Replacements in a minibinder against an oxygenase ferredoxin

The site on this non-heme iron oxygenase ferredoxin subunit from Pseudomonadota posed a mixed chemical problem: a binder had to cover exposed hydrophobic side chains while accommodating nearby carboxylates, which are costly to take out of water.

Target sequence: MVETAVLCPVADIPEGEIRAEFLPNGTVIALYKVDGDIYATEDTCTHGAASLSEDGTLKGKVVECSWHNGCFDITTGEACASPCSEALRTYPVKIVGGIINVEYEGS

Starting 70-residue minibinder: DEEERVIRRAREMIREMIRSGVRRGDKRIQDGIVVVYRPFRGTFRVFWRENGRSVVRRIDENGNVLPPLQ

Here is the predicted structure of the unmutated complex.
Amino acid sequence: MVETAVLCPVADIPEGEIRAEFLPNGTVIALYKVDGDIYATEDTCTHGAASLSEDGTLKGKVVECSWHNGCFDITTGEACASPCSEALRTYPVKIVGGIINVEYEGS
Amino acid sequence: DEEERVIRRAREMIREMIRSGVRRGDKRIQDGIVVVYRPFRGTFRVFWRENGRSVVRRIDENGNVLPPLQ
Repeated sequence: MVETAVLCPVADIPEGEIRAEFLPNGTVIALYKVDGDIYATEDTCTHGAASLSEDGTLKGKVVECSWHNGCFDITTGEACASPCSEALRTYPVKIVGGIINVEYEGS
Repeated sequence: DEEERVIRRAREMIREMIRSGVRRGDKRIQDGIVVVYRPFRGTFRVFWRENGRSVVRRIDENGNVLPPLQ
């Protein structure tokens, strides 16, 4: 069942920042602000257990994980280079009245 | 205050996680508090909501609250 999580104002996120958030089901996600737009992926790098919000570097719409040099497109979740092959889960983002909302699978 | 209460509870959750043997990806959820083990750093991230906003803190294995990463 698809549910919506109400997270935080867009204005709370500086441009180029990777911010950790958590969903009502306890899942930790990463939010990215690029050119004023908000994107969301799972926070854990699929190649290893590194956190994108703690260990990631954002370069345009590509996030790089420092632990295993993972590289992902934040808009699609697709891995950009070897050795990473497994895509990140992404979450649809909707801005409602300046507030970030994320759709996710509840129960 | 609310943070002090949450940190006290989180320390209990962390001790239980350590006692049971932490592993990559270990997570505990209780009473709106989420604790996640970070094996690469050897620390725990603690998430909760306060006044409709999420708060995150880092705590080490000894229960010390760590400064935020830059």

All structures and outcomes here were computed predictions, and none was confirmed by experiment. Each variant was made from the incumbent, the best design up to that point.

Variant 1. V34Q and F40D replaced a valine on the binder's first strand, which lay against target F22, and a loop phenylalanine that met target W67. The pair was predicted to weaken binding greatly. No reliable bound arrangement emerged, plausibly because polar groups now faced aromatic rings, although the two effects could not be separated.

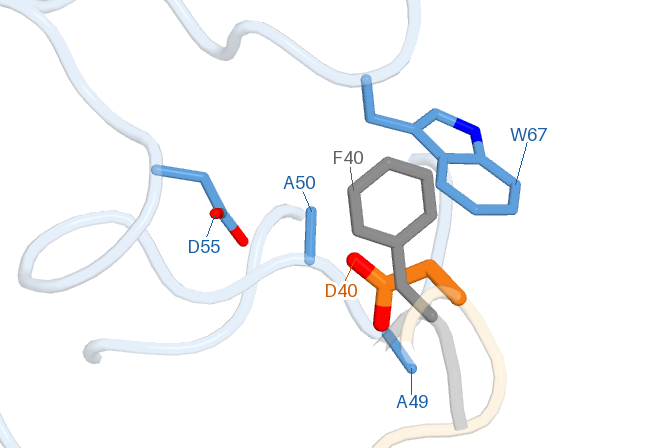
F40D near target A49, A50, D55 and W67, with the old side chain gray, the new one orange and target residues blue. These views use one predicted model apiece and draw its polar contacts as dashes; the text counts only contacts that most of the models share.

Variant 2. F47Y and R49K changed the second strand, where F47 rested on target A20, F22 and V28, and R49 paired with target E21 and held F22 through packing and a backbone hydrogen bond. This variant came out far behind in the prediction. It could not be placed with confidence. The added hydroxyl may have suited the hydrophobic patch poorly, or lysine may have lacked arginine's hydrogen-bonding geometry.

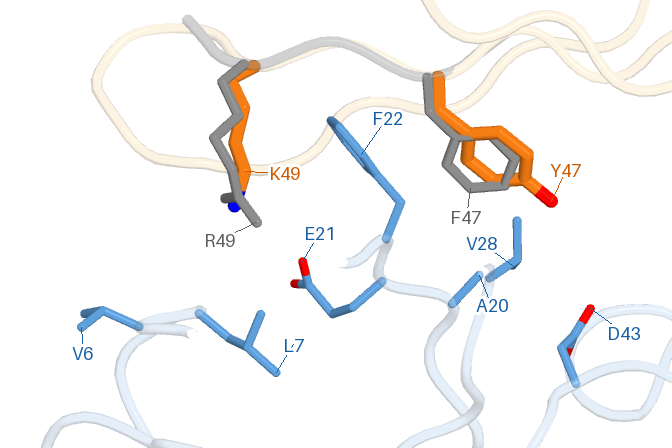
F47Y and R49K beside target A20, E21, F22 and V28.

Variant 3. V36A and R38S shortened two first-strand residues, the first grazing target V28, the second touching target S51 and forming salt bridges with E54 and D55. The result was expected to be a stronger binder and became the incumbent. A36 still grazed V28 and S38 hydrogen-bonded to E54, while binder K27, R41 and R53 lost some interactions. Less crowding among the arginines around E54 was one possible explanation, but neither replacement was tested alone.

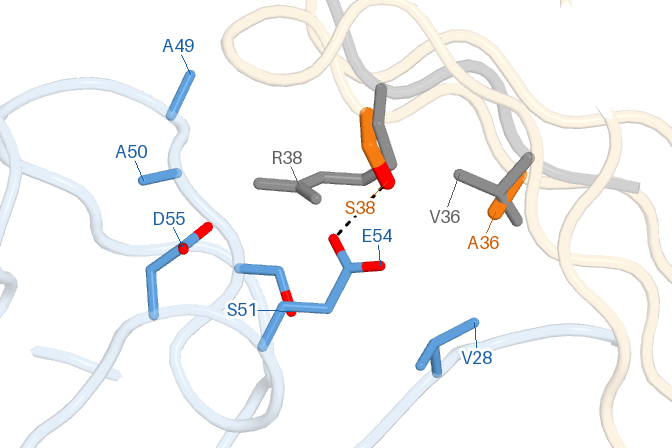
R38S and V36A with target V28, S51, E54 and D55.

Variant 4. A36G removed the methyl group near target V28, and L69M replaced a loop leucine resting on target E54. Predicted binding weakened sharply. The complex had no dependable geometry, perhaps because glycine loosened the strand or the more flexible methionine packed less well.

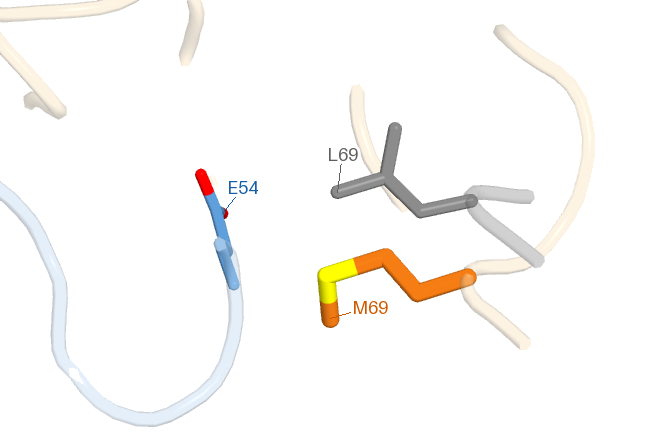
L69M next to target E54.

Variant 5. R45H and F47Q altered the second strand. R45 had formed salt bridges with target D43 and E54 and hydrogen bonds with S51 and S53, while F47 covered target A20, F22 and V28. The prediction put this variant far behind, with its placement uncertain. Histidine, shorter and mostly neutral, probably could not sustain the polar network, and glutamine offered little hydrophobic cover.

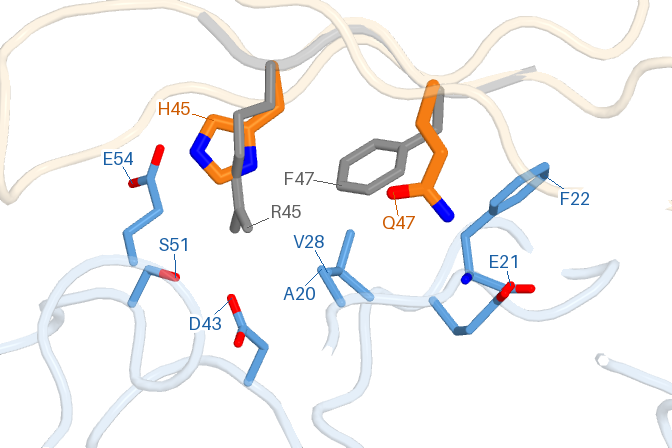
R45H and F47Q, laid onto the earlier design's pose, with target F22, V28, D43 and E54.

Variant 6. S38N and F40M replaced the serine bonded to target E54 and the phenylalanine that, in the incumbent, touched target G48, A49, A50, W67 and H68. Together they were predicted to strengthen binding, and both were carried forward. N38 hydrogen-bonded to E54 and D55, M40 lay against A50 and W67, and binder I29 gained contact with target G26. The amide's reach to both carboxylates may have helped, with methionine keeping the tryptophan covered.

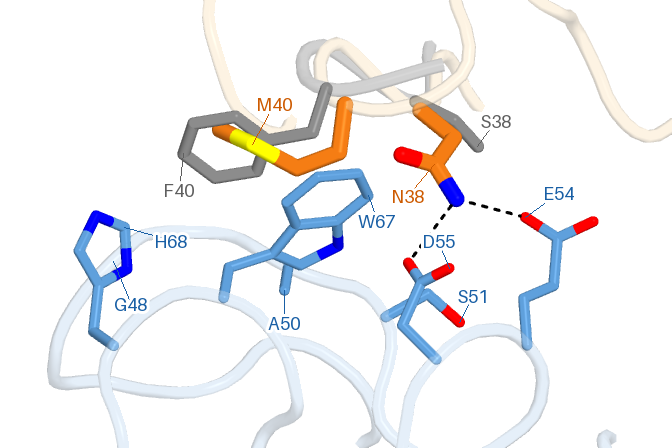
F40M and S38N among target A50, E54, D55 and W67.

Variant 7. D26R and R28L changed two binder loop residues that had no persistent contact with the target. The variant was expected to be a weaker binder. Neither new side chain engaged the target, and although M40 gained contact with target H68, the contacts did not explain the decline.

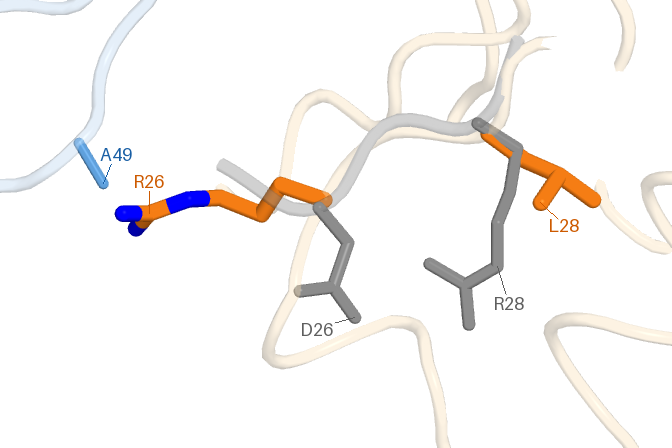
D26R and R28L with target A49.

Variant 8. I29V, F47V and L69F replaced residues resting, respectively, on target G26, the patch around target F22, and target E54. It came out far behind in the prediction, and no trustworthy complex was obtained. Valine was probably too small to fill the space left by F47, though either other replacement could have contributed.

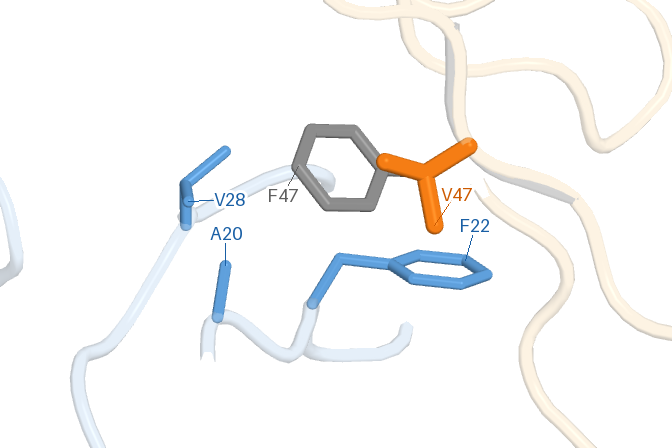
F47V, laid onto the earlier design's pose, facing target A20, F22 and V28.

Variant 9. K27Y and R45Q replaced a loop lysine lying against target G26 and the arginine bridging target D43 and E54. A large weakening of binding was predicted. Y27 kept the G26 contact, but Q45 merely leaned on E54, without the former salt bridges or hydrogen bonds, and binder R49 lost its polar links to target E21 and F22. Loss of the charged network seemed the likeliest cause.

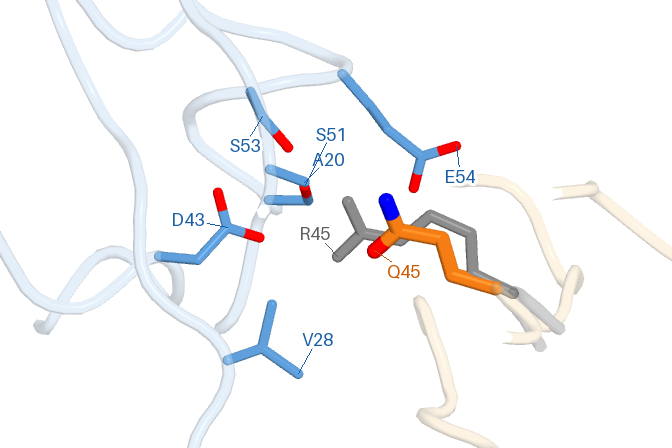
R45Q amid target D43, S51, S53 and E54.

Variant 10. P39K and R41K changed a loop in which P39 brushed target A49, while R41 bonded to the backbone of target E54 and paired with D55. The modelled result fell far behind the incumbent. K39 found no stable partner, and K41 kept the salt bridge but lost the backbone bond. Binder R49 and R58 also lost salt bridges and L69 left E54, suggesting a disturbance that spread beyond the loop.

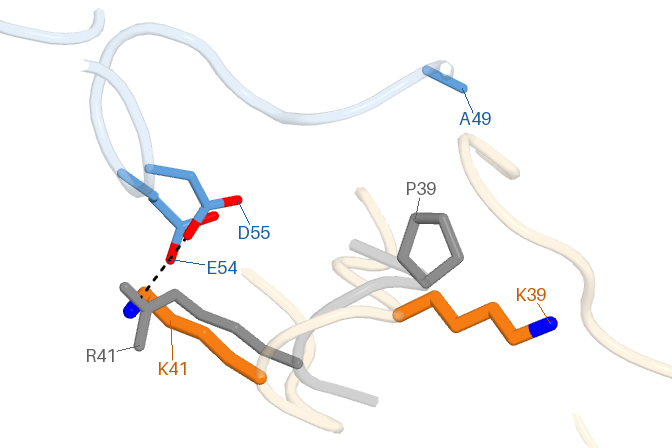
R41K and P39K near target A49, E54 and D55.

Variant 11. W48I and L69R replaced a second-strand tryptophan in marginal contact with target F22 and the leucine on target E54. This was expected to be a much weaker binder. I48 still skimmed F22, and R69 even added a salt bridge and a backbone hydrogen bond to E54. The contacts did not account for the loss; the tryptophan may have supported the binder's own fold.

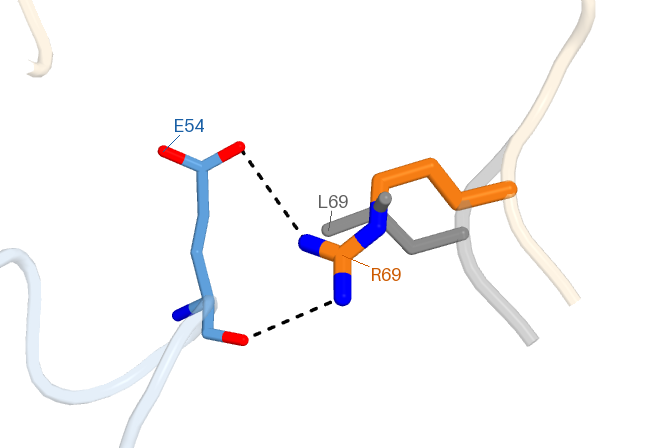
L69R beside target E54.

Variant 12. R28L and Q30P in a binder loop, with E50R on the second strand, changed residues that lacked lasting target contacts. The variant came out ahead in the prediction and became the incumbent. The new residues also had no steady partners, but P39 settled against target A49 and W67, and M40 exchanged target A50 for D55. An indirect effect was plausible, through a stiffer loop or a charge distribution better suited to the acidic site.

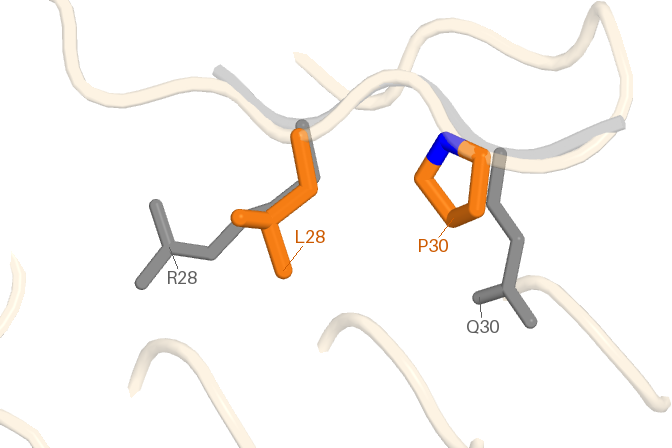
R28L and Q30P, with no target residue close enough to be drawn.

Variant 13. W48F, R49I and L69R replaced the tryptophan skimming target F22, the arginine holding target E21 and F22, and the leucine on target E54. Binding was predicted to weaken greatly. I49 retained packing against F22 but no polar bonds, F48 remained peripheral, and R69 made no lasting contact. Losing the polar bonds at position 49 probably mattered, although the other two positions had also changed in variant 11.

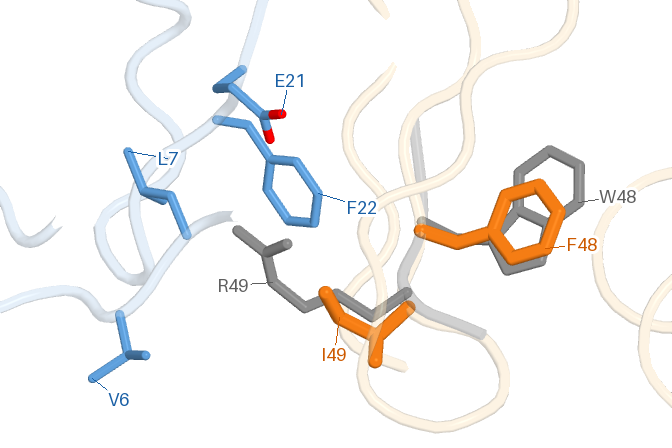
R49I and W48F with target V6, L7, E21 and F22.

Variant 14. N38Y and M40I replaced the asparagine bonded to target E54 and D55 and the methionine on target D55 and W67. The pair finished far behind in the prediction. Y38 spread across target A50, S51, E54 and D55, with hydrogen bonds to S51 and D55, and I40 met target A49, A50 and W67. However, binder R41 and R49 lost their bonds to the E54 and F22 backbones, so the added bulk or branching may have shifted the interface.

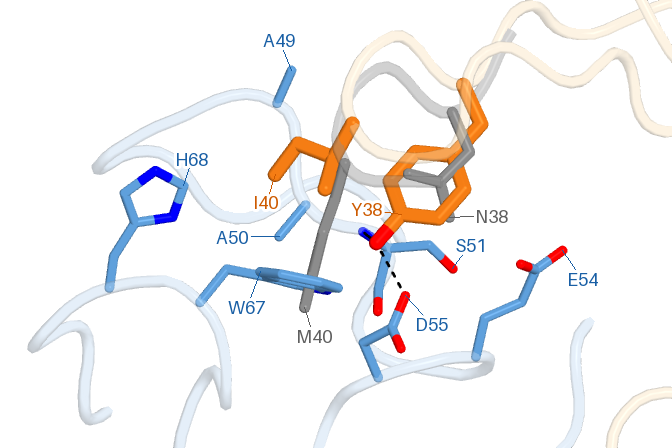
N38Y and M40I against target A50, S51, E54, D55 and W67.

Variant 15. K27A, N38M and R45L replaced a lysine loosely touching target G26, T27 and V28, the asparagine on target E54 and D55, and the arginine between target D43 and E54. A far weaker binder was expected, and its position was unresolved. Nonpolar side chains at 38 and 45 presumably left the carboxylates without partners.

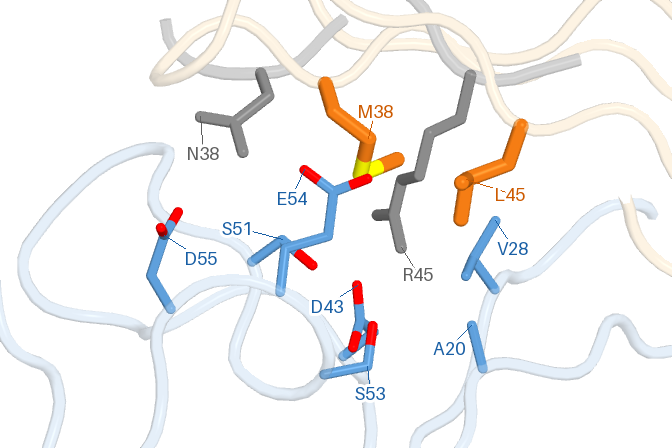
R45L and N38M near target D43, S53, E54 and D55.

Variant 16. R41N and L69I replaced the arginine linked to target D55 and the E54 backbone, and the leucine against E54. These were predicted to weaken binding. N41 only brushed E54, I69 had no regular contact, and binder R58 lost its salt bridge to E54. A looser hold on this acidic stretch was the probable reason.

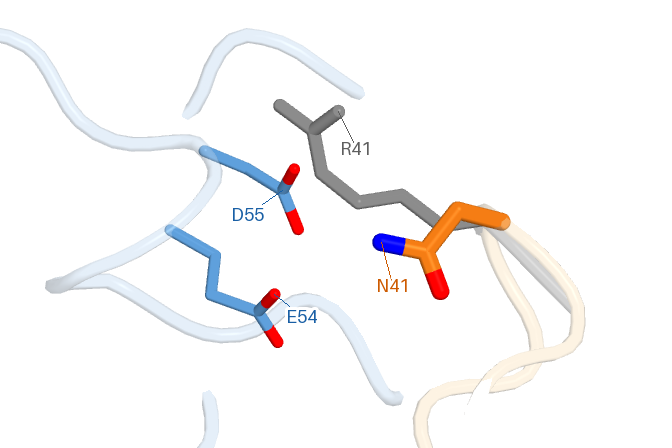
R41N with target E54 and D55.

Variant 17. R45Y and R49T replaced the second-strand arginines, one paired with target D43 and E54, the other with target E21. The prediction left this variant far behind, without a credible bound arrangement. Neither neutral side chain could supply those salt bridges, which likely accounted for the decline.

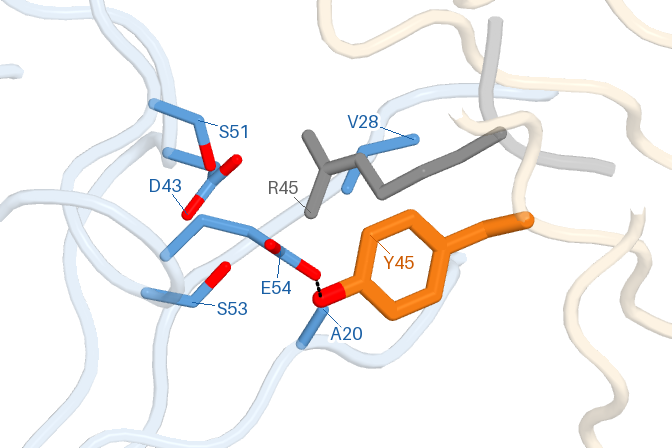
R45Y among target D43, S51, S53 and E54.

The best design was variant 12, which carried V36A, R38N (by way of serine), F40M, R28L, Q30P and E50R. It was predicted to bind far more strongly than the starting design, with a confidently modelled interface.

Final sequence: DEEERVIRRAREMIREMIRSGVRRGDKLIPDGIVVAYNPMRGTFRVFWRRNGRSVVRRIDENGNVLPPLQ

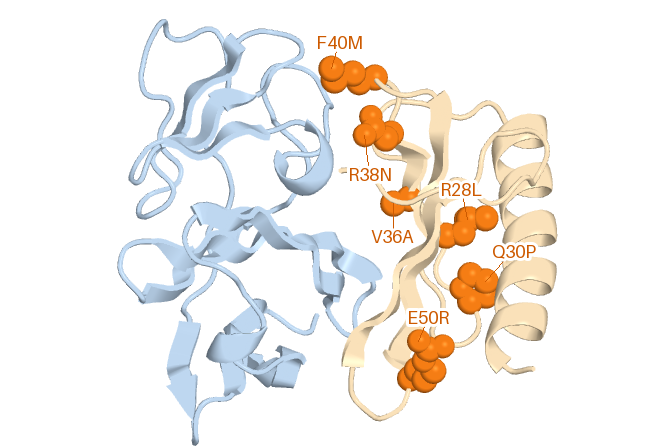
The final complex, with the target pale blue, the binder pale orange and side chains that differ from the start as orange spheres.

The predictions favored a second strand carrying a phenylalanine between two arginines: R45 for target D43, E54, S51 and S53, F47 for target A20, F22 and V28, and R49 for target E21 and the F22 backbone. Every variant that altered one of these fell far behind, although always with accompanying replacements. Around target E54 and D55, the favored set was a compact hydrogen-bond donor at binder position 38, arginines at 41 and 58, and leucine at 69. Nonpolar residues completed the interface, with P39 and M40 on target W67, V34 on F22 and I29 on G26.

The predictions argued against shortening or neutralizing the arginines at 41, 45 and 49, placing polar groups against the aromatic surfaces, and putting a bulky residue at 38. Extra contacts offered no assurance of stronger predicted binding, especially when established salt bridges or backbone hydrogen bonds were lost in exchange.